# Designing a minibinder against a LysR family regulator

A tryptophan sits on an exposed strand of this target, a LysR family transcriptional regulator from Bacteroidota, with a largely hydrophobic helix nearby. The starting design, a 66-residue minibinder, pairs one strand with the target's and lays a helix against that neighboring helix. Every structure and binding outcome here is computed, with nothing measured in the lab.

Target sequence: MAGSKGSKYYDTFLHYTVWLENRSTGRVVDEQLFRLLKAVEESGSLTSAADSLDLSYRKAWGDLKKASELLGFPLVETTRGGKEGGHTRLTTDGRELVQAMEELREDITLAIHRVTKKFFHKINH

Starting binder: DEDDAEDAKYPHLGGVQLTLVNPEDPSVKASATFPTYKGATQEQIERKTSKALNKAFEGYKKVRAQ

Computed backbone of the complex, before any changes:
């Protein structure tokens, strides 16, 4: 139907992703790494954090190491383990990075909410 | 472009990708990206979001028409 253009856009979905990047190296912290850092903060264990995200320990550790090298500072630190194993926690820099990502996501979510109201109104009229 | 000049001031910044997609035919999709930074104003972020969304929509219309 020639007049039904607006109805076709009612089934169009918008989603977004965010990341942190270094201007010289590109994308450094994607959403999976962000979730990993938060899970480490909550559990105190890289093994538990990786399991919660369906990642191997080796993959999780490798991703953290790569990001730390690209950023130029460590994101996590571990203490030597005894019977219970070691503990992993965010460094001061790592916590600051998580906060920056959280703030970015909040600002983007608000902007998307406000912009999409006007956008979908415009394209459907 | 004022947005480009401001982005150049900061060594670490964020990126955002917006994607329009038909969930019943995911091959009909288009995306656009923009950079941002900590401390950007809400007005700046909304301006970049609107520009990227319109760019993604132009691409989306082309794919949908095929």
């Amino acid at each position: 139907m020639a007049g039904s253009k607006g109805s076709k856009y009612y089934d169009t979905f918008l989603h977004y992703t965010v990341w942190l990047e270094n201007r010289s190296t590109g994308r450094v912290v994607d959403e999976q790494l962000f979730r990993l850092l938060k899970a480490v903060e909550e559990s105190g264990s890289l093994t538990s954090a990786a399991d919660s995200l369906d990642l191997s320990y080796r993959k999780a550790w490798g991703d953290l190491k790569k990001a730390s090298e690209l950023l130029g500072f460590p994101l996590v630190e571990t203490t030597r383990g005894g019977k219970e194993g070691g503990h992993t926690r965010l460094t001061t820099d790592g916590r600051e990075l998580v906060q920056a990502m959280e703030e970015l996501r909040e600002d983007i979510t608000l902007a998307i909410h406000r912009v999409t109201k006007k956008f979908f109104h415009k394209i459907n009229h | 472009d004022e947005d480009d000049a401001e982005d150049a001031k900061y060594p670490h910044l964020g990126g955002v990708q917006l994607t329009l997609v038909n969930p019943e035919d995911p091959s009909v999709k288009a995306s656009a990206t923009f950079p941002t930074y900590k401390g950007a104003t809400q007005e700046q972020i909304e301006r970049k979001t609107s520009k990227a969304l319109n760019k993604a929509f132009e691409g989306y219309k082309k794919v949908r028409a095929q």

Each variant makes one or more swaps in the running best, initially the starting design, and is compared with it.

1. What does G15->L/Q17->R do to the binder's pairing strand? Prediction: affinity is about the same. Both positions keep their backbone hydrogen bonds. The leucine adds packing against target W19 and E21, while the arginine leans on W19 as the glutamine did. The swaps could be individually neutral or could cancel, and neither is kept.

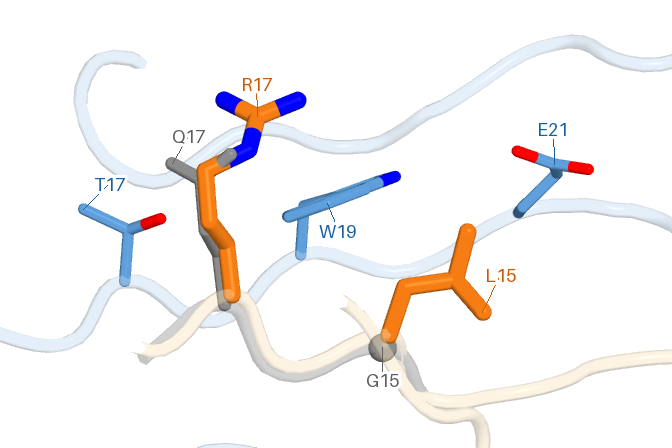
G15->L/Q17->R near target T17, W19 and E21, with old side chains gray, new ones orange and target residues blue. The close-ups each come from a single predicted structure, whose polar contacts are dashed; a bond that most other predictions lack is treated as absent in the text.

2. How does P11->E, in the loop before that strand, fare? Prediction: it stabilizes the complex. The proline only grazed target E21, N22 and R23, and the glutamate makes no lasting contact. However, binder H12 gains a hydrogen bond to target E21, and binder Q42 to the backbone of target D107. Removing the rigid proline may let the binder settle differently. This becomes the running best.

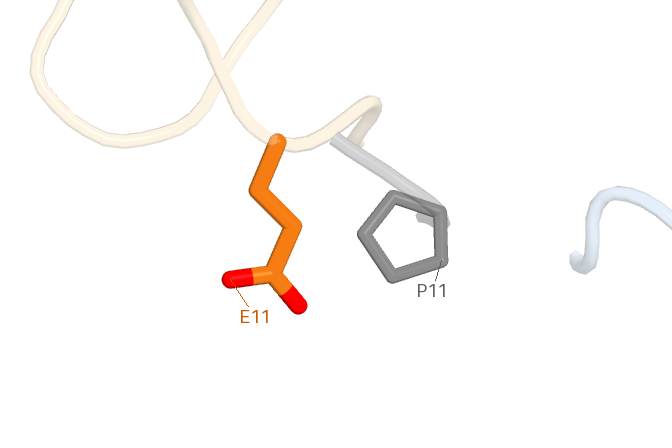
P11->E, with the old binder laid onto the new pose and no target residue close enough to draw.

3. What happens with Q17->Y on the pairing strand? Prediction: the modelled interaction gets weaker. Tyrosine keeps the backbone bond to target T17 and the packing on W19, but binder T33 loses its own contact with W19. The ring may crowd out its neighbor, and Q17 stays.

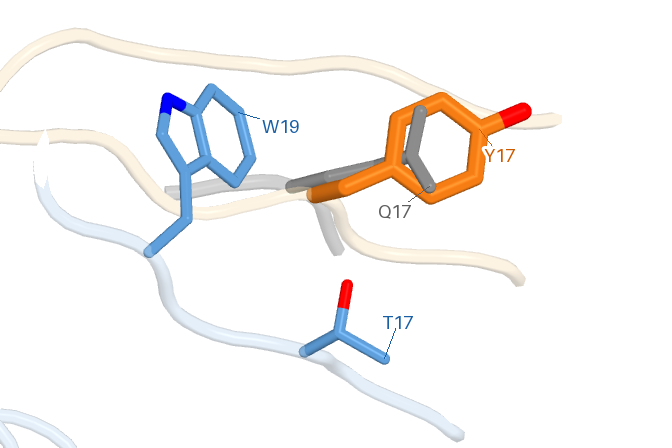
Q17->Y beside target T17 and W19.

4. What comes of the loop swaps P23->A/K38->F? Prediction: affinity is higher. The lysine had no stable contact, whereas the phenylalanine nestles among target L20, A100, M101 and L104, a hydrophobic patch suited to an aromatic ring. Alanine 23 still touches target F13 and, having the amide hydrogen that proline lacks, forms a backbone bond with target D11. Binder E11 also now bonds to target N22 and R23. The credit cannot be divided, and both swaps join the running best.

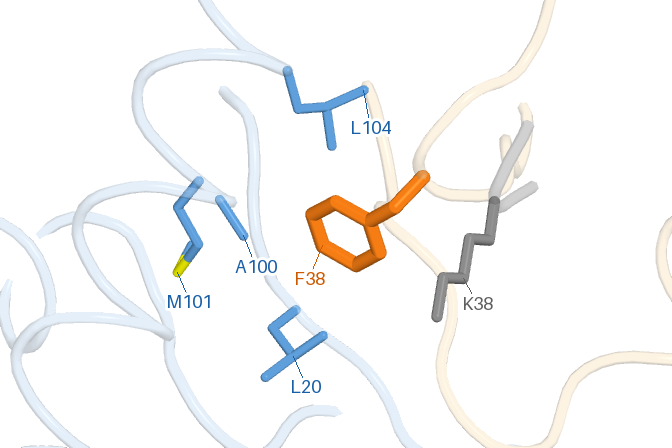
K38->F with target L20, A100, M101 and L104.

5. Does T19->V on the pairing strand matter? Prediction: the modelled interaction hardly changes. Valine has threonine's branched shape, keeps the backbone bond to target H15 and adds packing against it. The hydroxyl seems dispensable, but with no gain, T19 remains.

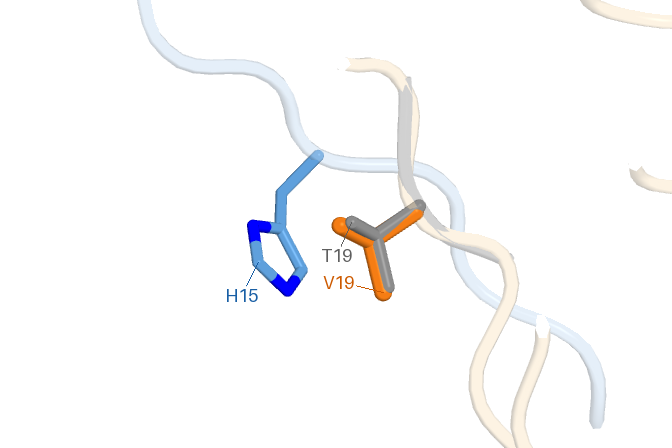
T19->V next to target H15.

6. What about K61->R on the binder's interface helix? Prediction: affinity stays level. Either positively charged side chain only brushes target Y9, so the interface has little to respond to. The swap is not kept.

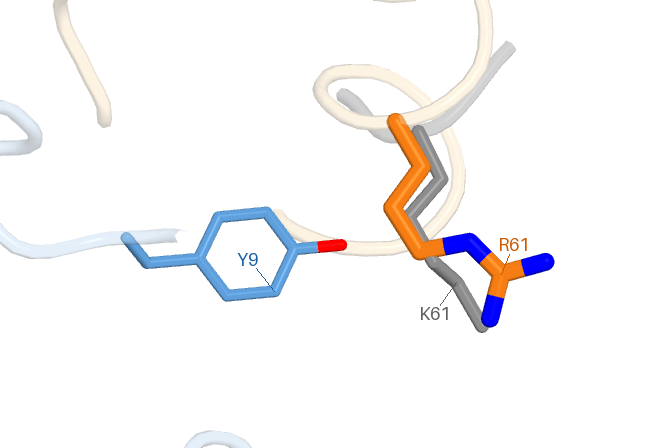
K61->R near target Y9.

7. How does S50->A/K61->A affect the same helix? Prediction: the complex is about as stable as before. Position 50 skims target V115 and position 61 skims Y9, with or without the swaps. Both appear peripheral, and the running best stands.

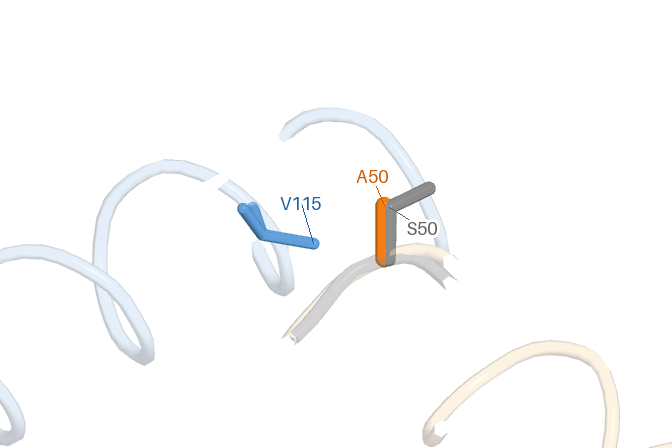
S50->A near target V115.

8. Does F57->I, also on that helix, shift anything? Prediction: affinity is essentially unchanged. The phenylalanine lies against target Y9, F119 and I123, while the smaller isoleucine reaches only Y9. The contacts do not explain why this loss costs so little. F57 is retained.

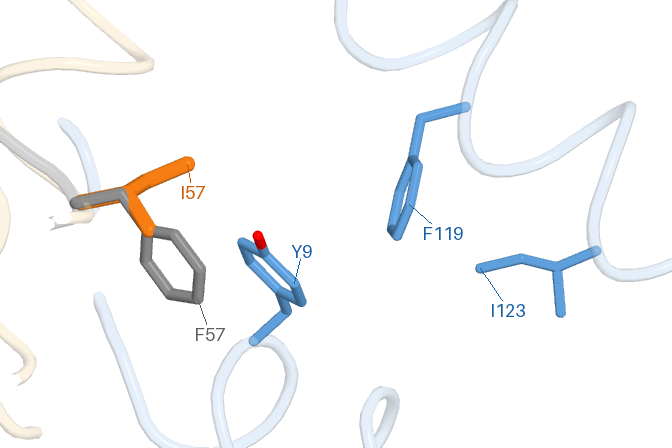
F57->I with target Y9, F119 and I123.

9. What follows from L20->I on the binder's pairing strand? Prediction: the modelled interaction is much the same. Isoleucine holds on to target T12 but lets go of L14, and binder E11 and H12 lose some contacts. A similarly sized hydrophobic residue seems tolerated, though the leucine stays.

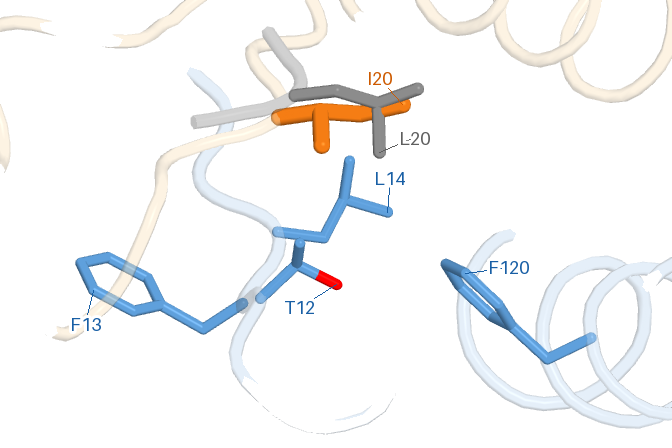
L20->I among target T12, F13, L14 and F120.

10. Where does Q17->F/I45->T lead? Prediction: the pair destabilizes the complex. As with tyrosine, the ring at 17 touches target W19 while binder T33 loses that contact. On the helix, threonine still meets target I108 and A111, but offers them a smaller, more polar surface than isoleucine did. Either swap could be responsible, and both are dropped.

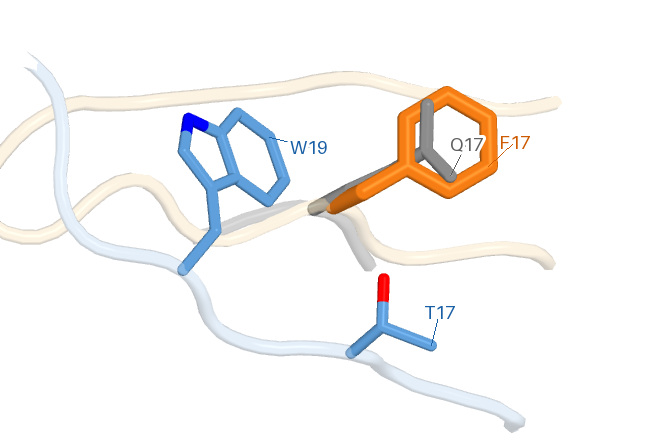
Q17->F beside target T17 and W19.

11. What does G15->L do alone? Prediction: the modelled interaction gets stronger. Glycine offered only a backbone bond to target W19. Leucine keeps it, packs against W19 and E21, and is generally better suited to a strand. The backbones of binder D7 and Y10 also gain hydrogen bonds to target R23. In variant 1, Q17->R may have masked the benefit, or it may depend on the swaps adopted since. L15 enters the running best.

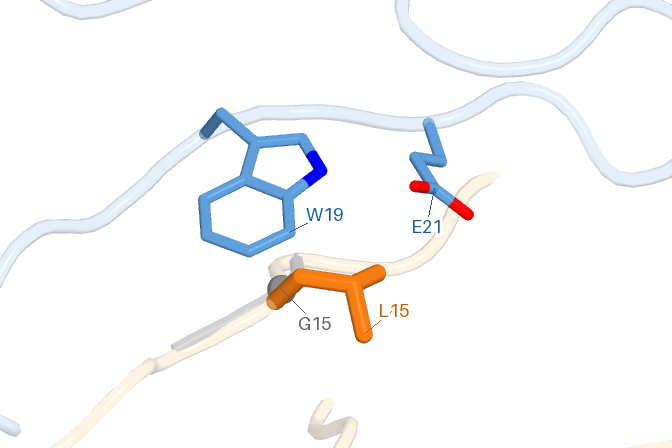
G15->L with target W19 and E21.

12. How does T19->Q/F57->E play out? Prediction: affinity is lower. Glutamine adds a hydrogen bond to target H15. Glutamate forms a salt bridge with target K8 and a hydrogen bond with Y9, but gives up F119 and I123. Isoleucine lost those too without a penalty, so the cause may instead be a charge near hydrophobic residues, or the loss of a branched strand residue at 19. Neither swap is kept.

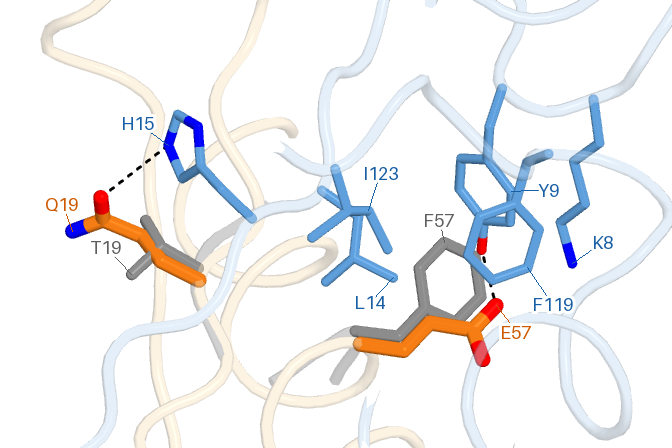
T19->Q/F57->E with target K8, Y9, L14, H15, F119 and I123.

13. What is the effect of I45->W/L53->F on the interface helix? Prediction: the complex is sharply destabilized. Tryptophan trades target A111 for L104 and a hydrogen bond to D107. Phenylalanine adds target L14, V115 and F120 to the leucine's T116 and F119. Meanwhile, binder Q42, E46 and Y60 lose contacts, suggesting that one or both rings push the helix out of position. The running best stands.

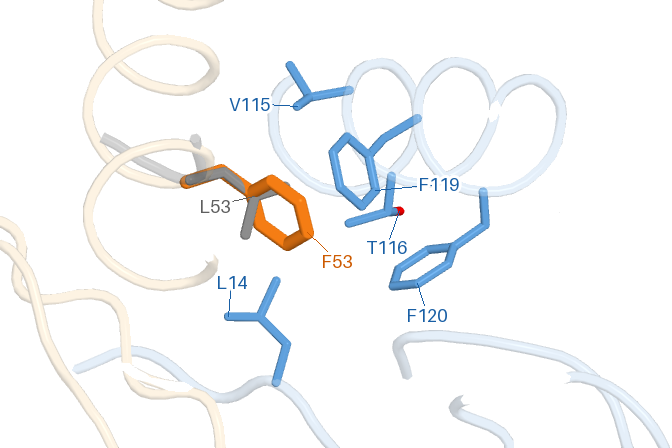
L53->F among target L14, V115, T116, F119 and F120.

14. And V16->L, on the pairing strand? Prediction: affinity is much lower. Leucine keeps valine's contact with target I108 and adds Y16, so the contacts alone do not account for the drop. Perhaps the space between the target's strand and helix needs valine's compact shape. V16 stays.

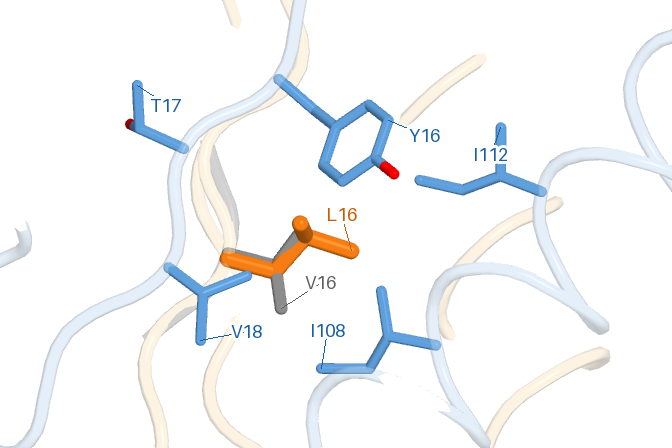
V16->L with target Y16, T17, V18, I108 and I112.

15. What does the charge reversal E46->K do on the helix? Prediction: the modelled interaction holds roughly steady. The salt bridge to target R114 disappears, while packing on A111 and V115 survives. That bridge probably contributes little, as is common for exposed ones. E46 remains.

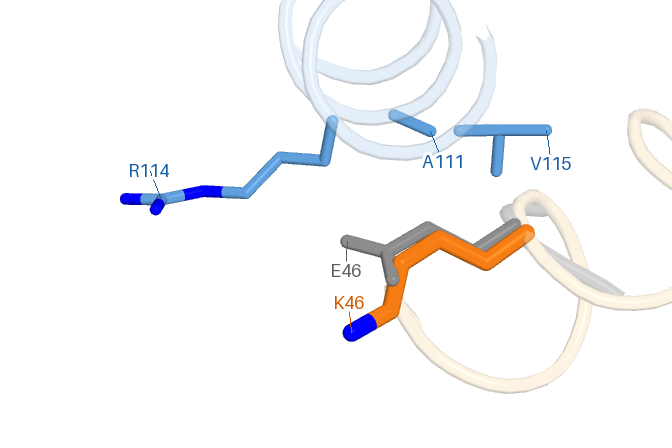
E46->K near target A111, R114 and V115.

16. How do the strand swaps N22->Q/T36->I fare? Prediction: they weaken the modelled interaction. Glutamine preserves the hydrogen bond to target D11. Isoleucine, on the binder's second strand, keeps target L104 but loses I108. The bonds from binder D7 and Y10 to target R23 also vanish. One or both longer side chains may disturb the fit, and neither is adopted.

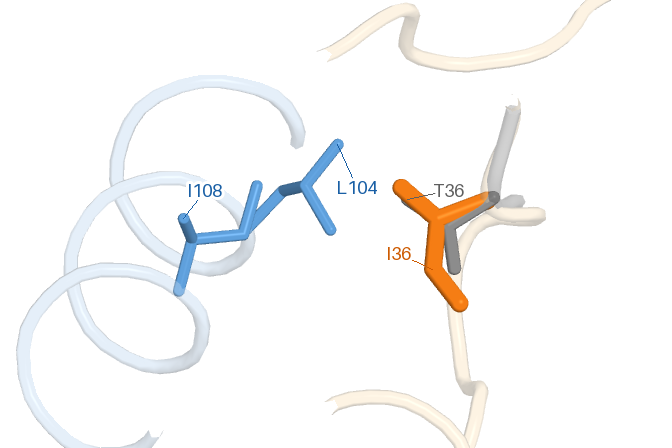
T36->I beside target L104 and I108.

17. What results from E11->Y/T49->G? Prediction: affinity is lower. In the loop, glutamate bonded to target N22 and R23, whereas tyrosine only grazes N22. On the helix, glycine gives up threonine's packing on target I112 and V115, and is also a poor helix former. Either loss could explain the result, and both swaps are discarded.

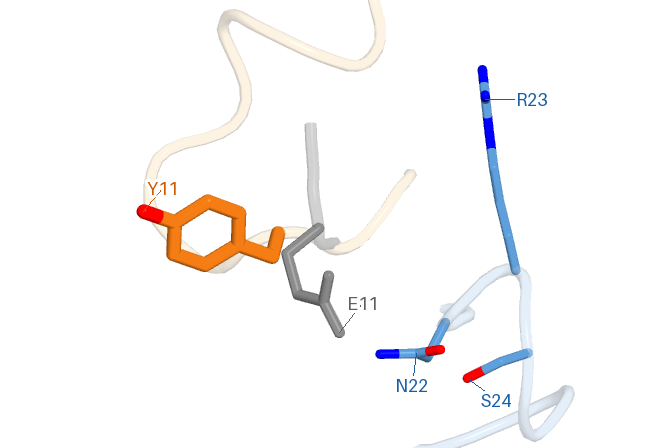
E11->Y near target N22, R23 and S24.

18. What does A23->W do just past the pairing strand? Prediction: affinity is about the same. Tryptophan retains the backbone bond to target D11 and the contact with F13, and adds packing on D11. The backbone seems to matter more here than side-chain size, and alanine stays.

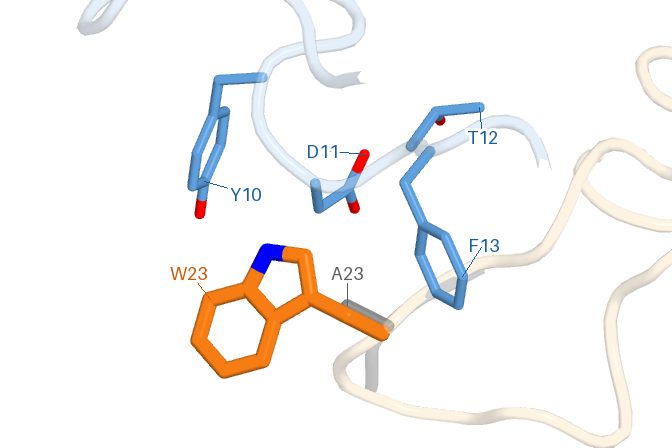
A23->W with target Y10, D11, T12 and F13.

The overall best is variant 11, carrying P11->E/G15->L/P23->A/K38->F. Its interface is modelled with confidence, and its predicted affinity is far higher than the starting design's.

Final binder: DEDDAEDAKYEHLGLVQLTLVNAEDPSVKASATFPTYFGATQEQIERKTSKALNKAFEGYKKVRAQ

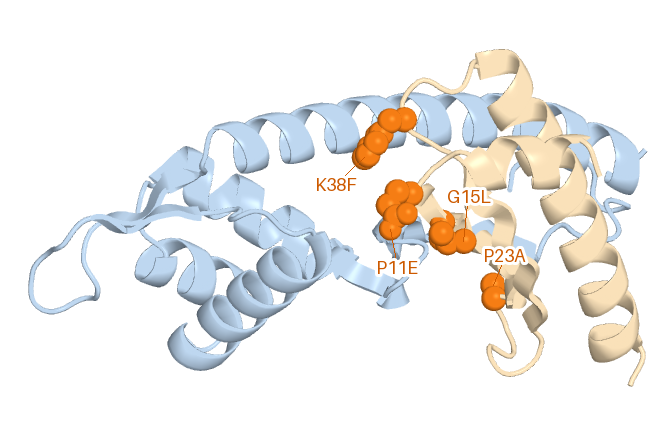
The final complex, with the target pale blue, the binder pale orange and side chains that differ from the start as orange spheres.

What does this target want? The predictions favor a binder strand paired along target D11 to R23, with no proline at binder positions 11 or 23. Along it, they favor leucine at 15 against target W19, compact valine at 16 against I108, and glutamine over an aromatic ring at 17. Phenylalanine at binder 38 fills the patch around target M101 and L104, though it was only tested together with alanine at 23.

Against the target's helix, the predictions favor moderate side chains: binder T36, I45, T49 and L53, which together run from target L104 to F119. Binder positions 46, 50 and 61 look permissive, and 57 accepts a smaller hydrophobic residue. The clearest things to avoid are leucine at 16 and large rings at 45 and 53 together, both of which add contacts yet sharply lower predicted affinity.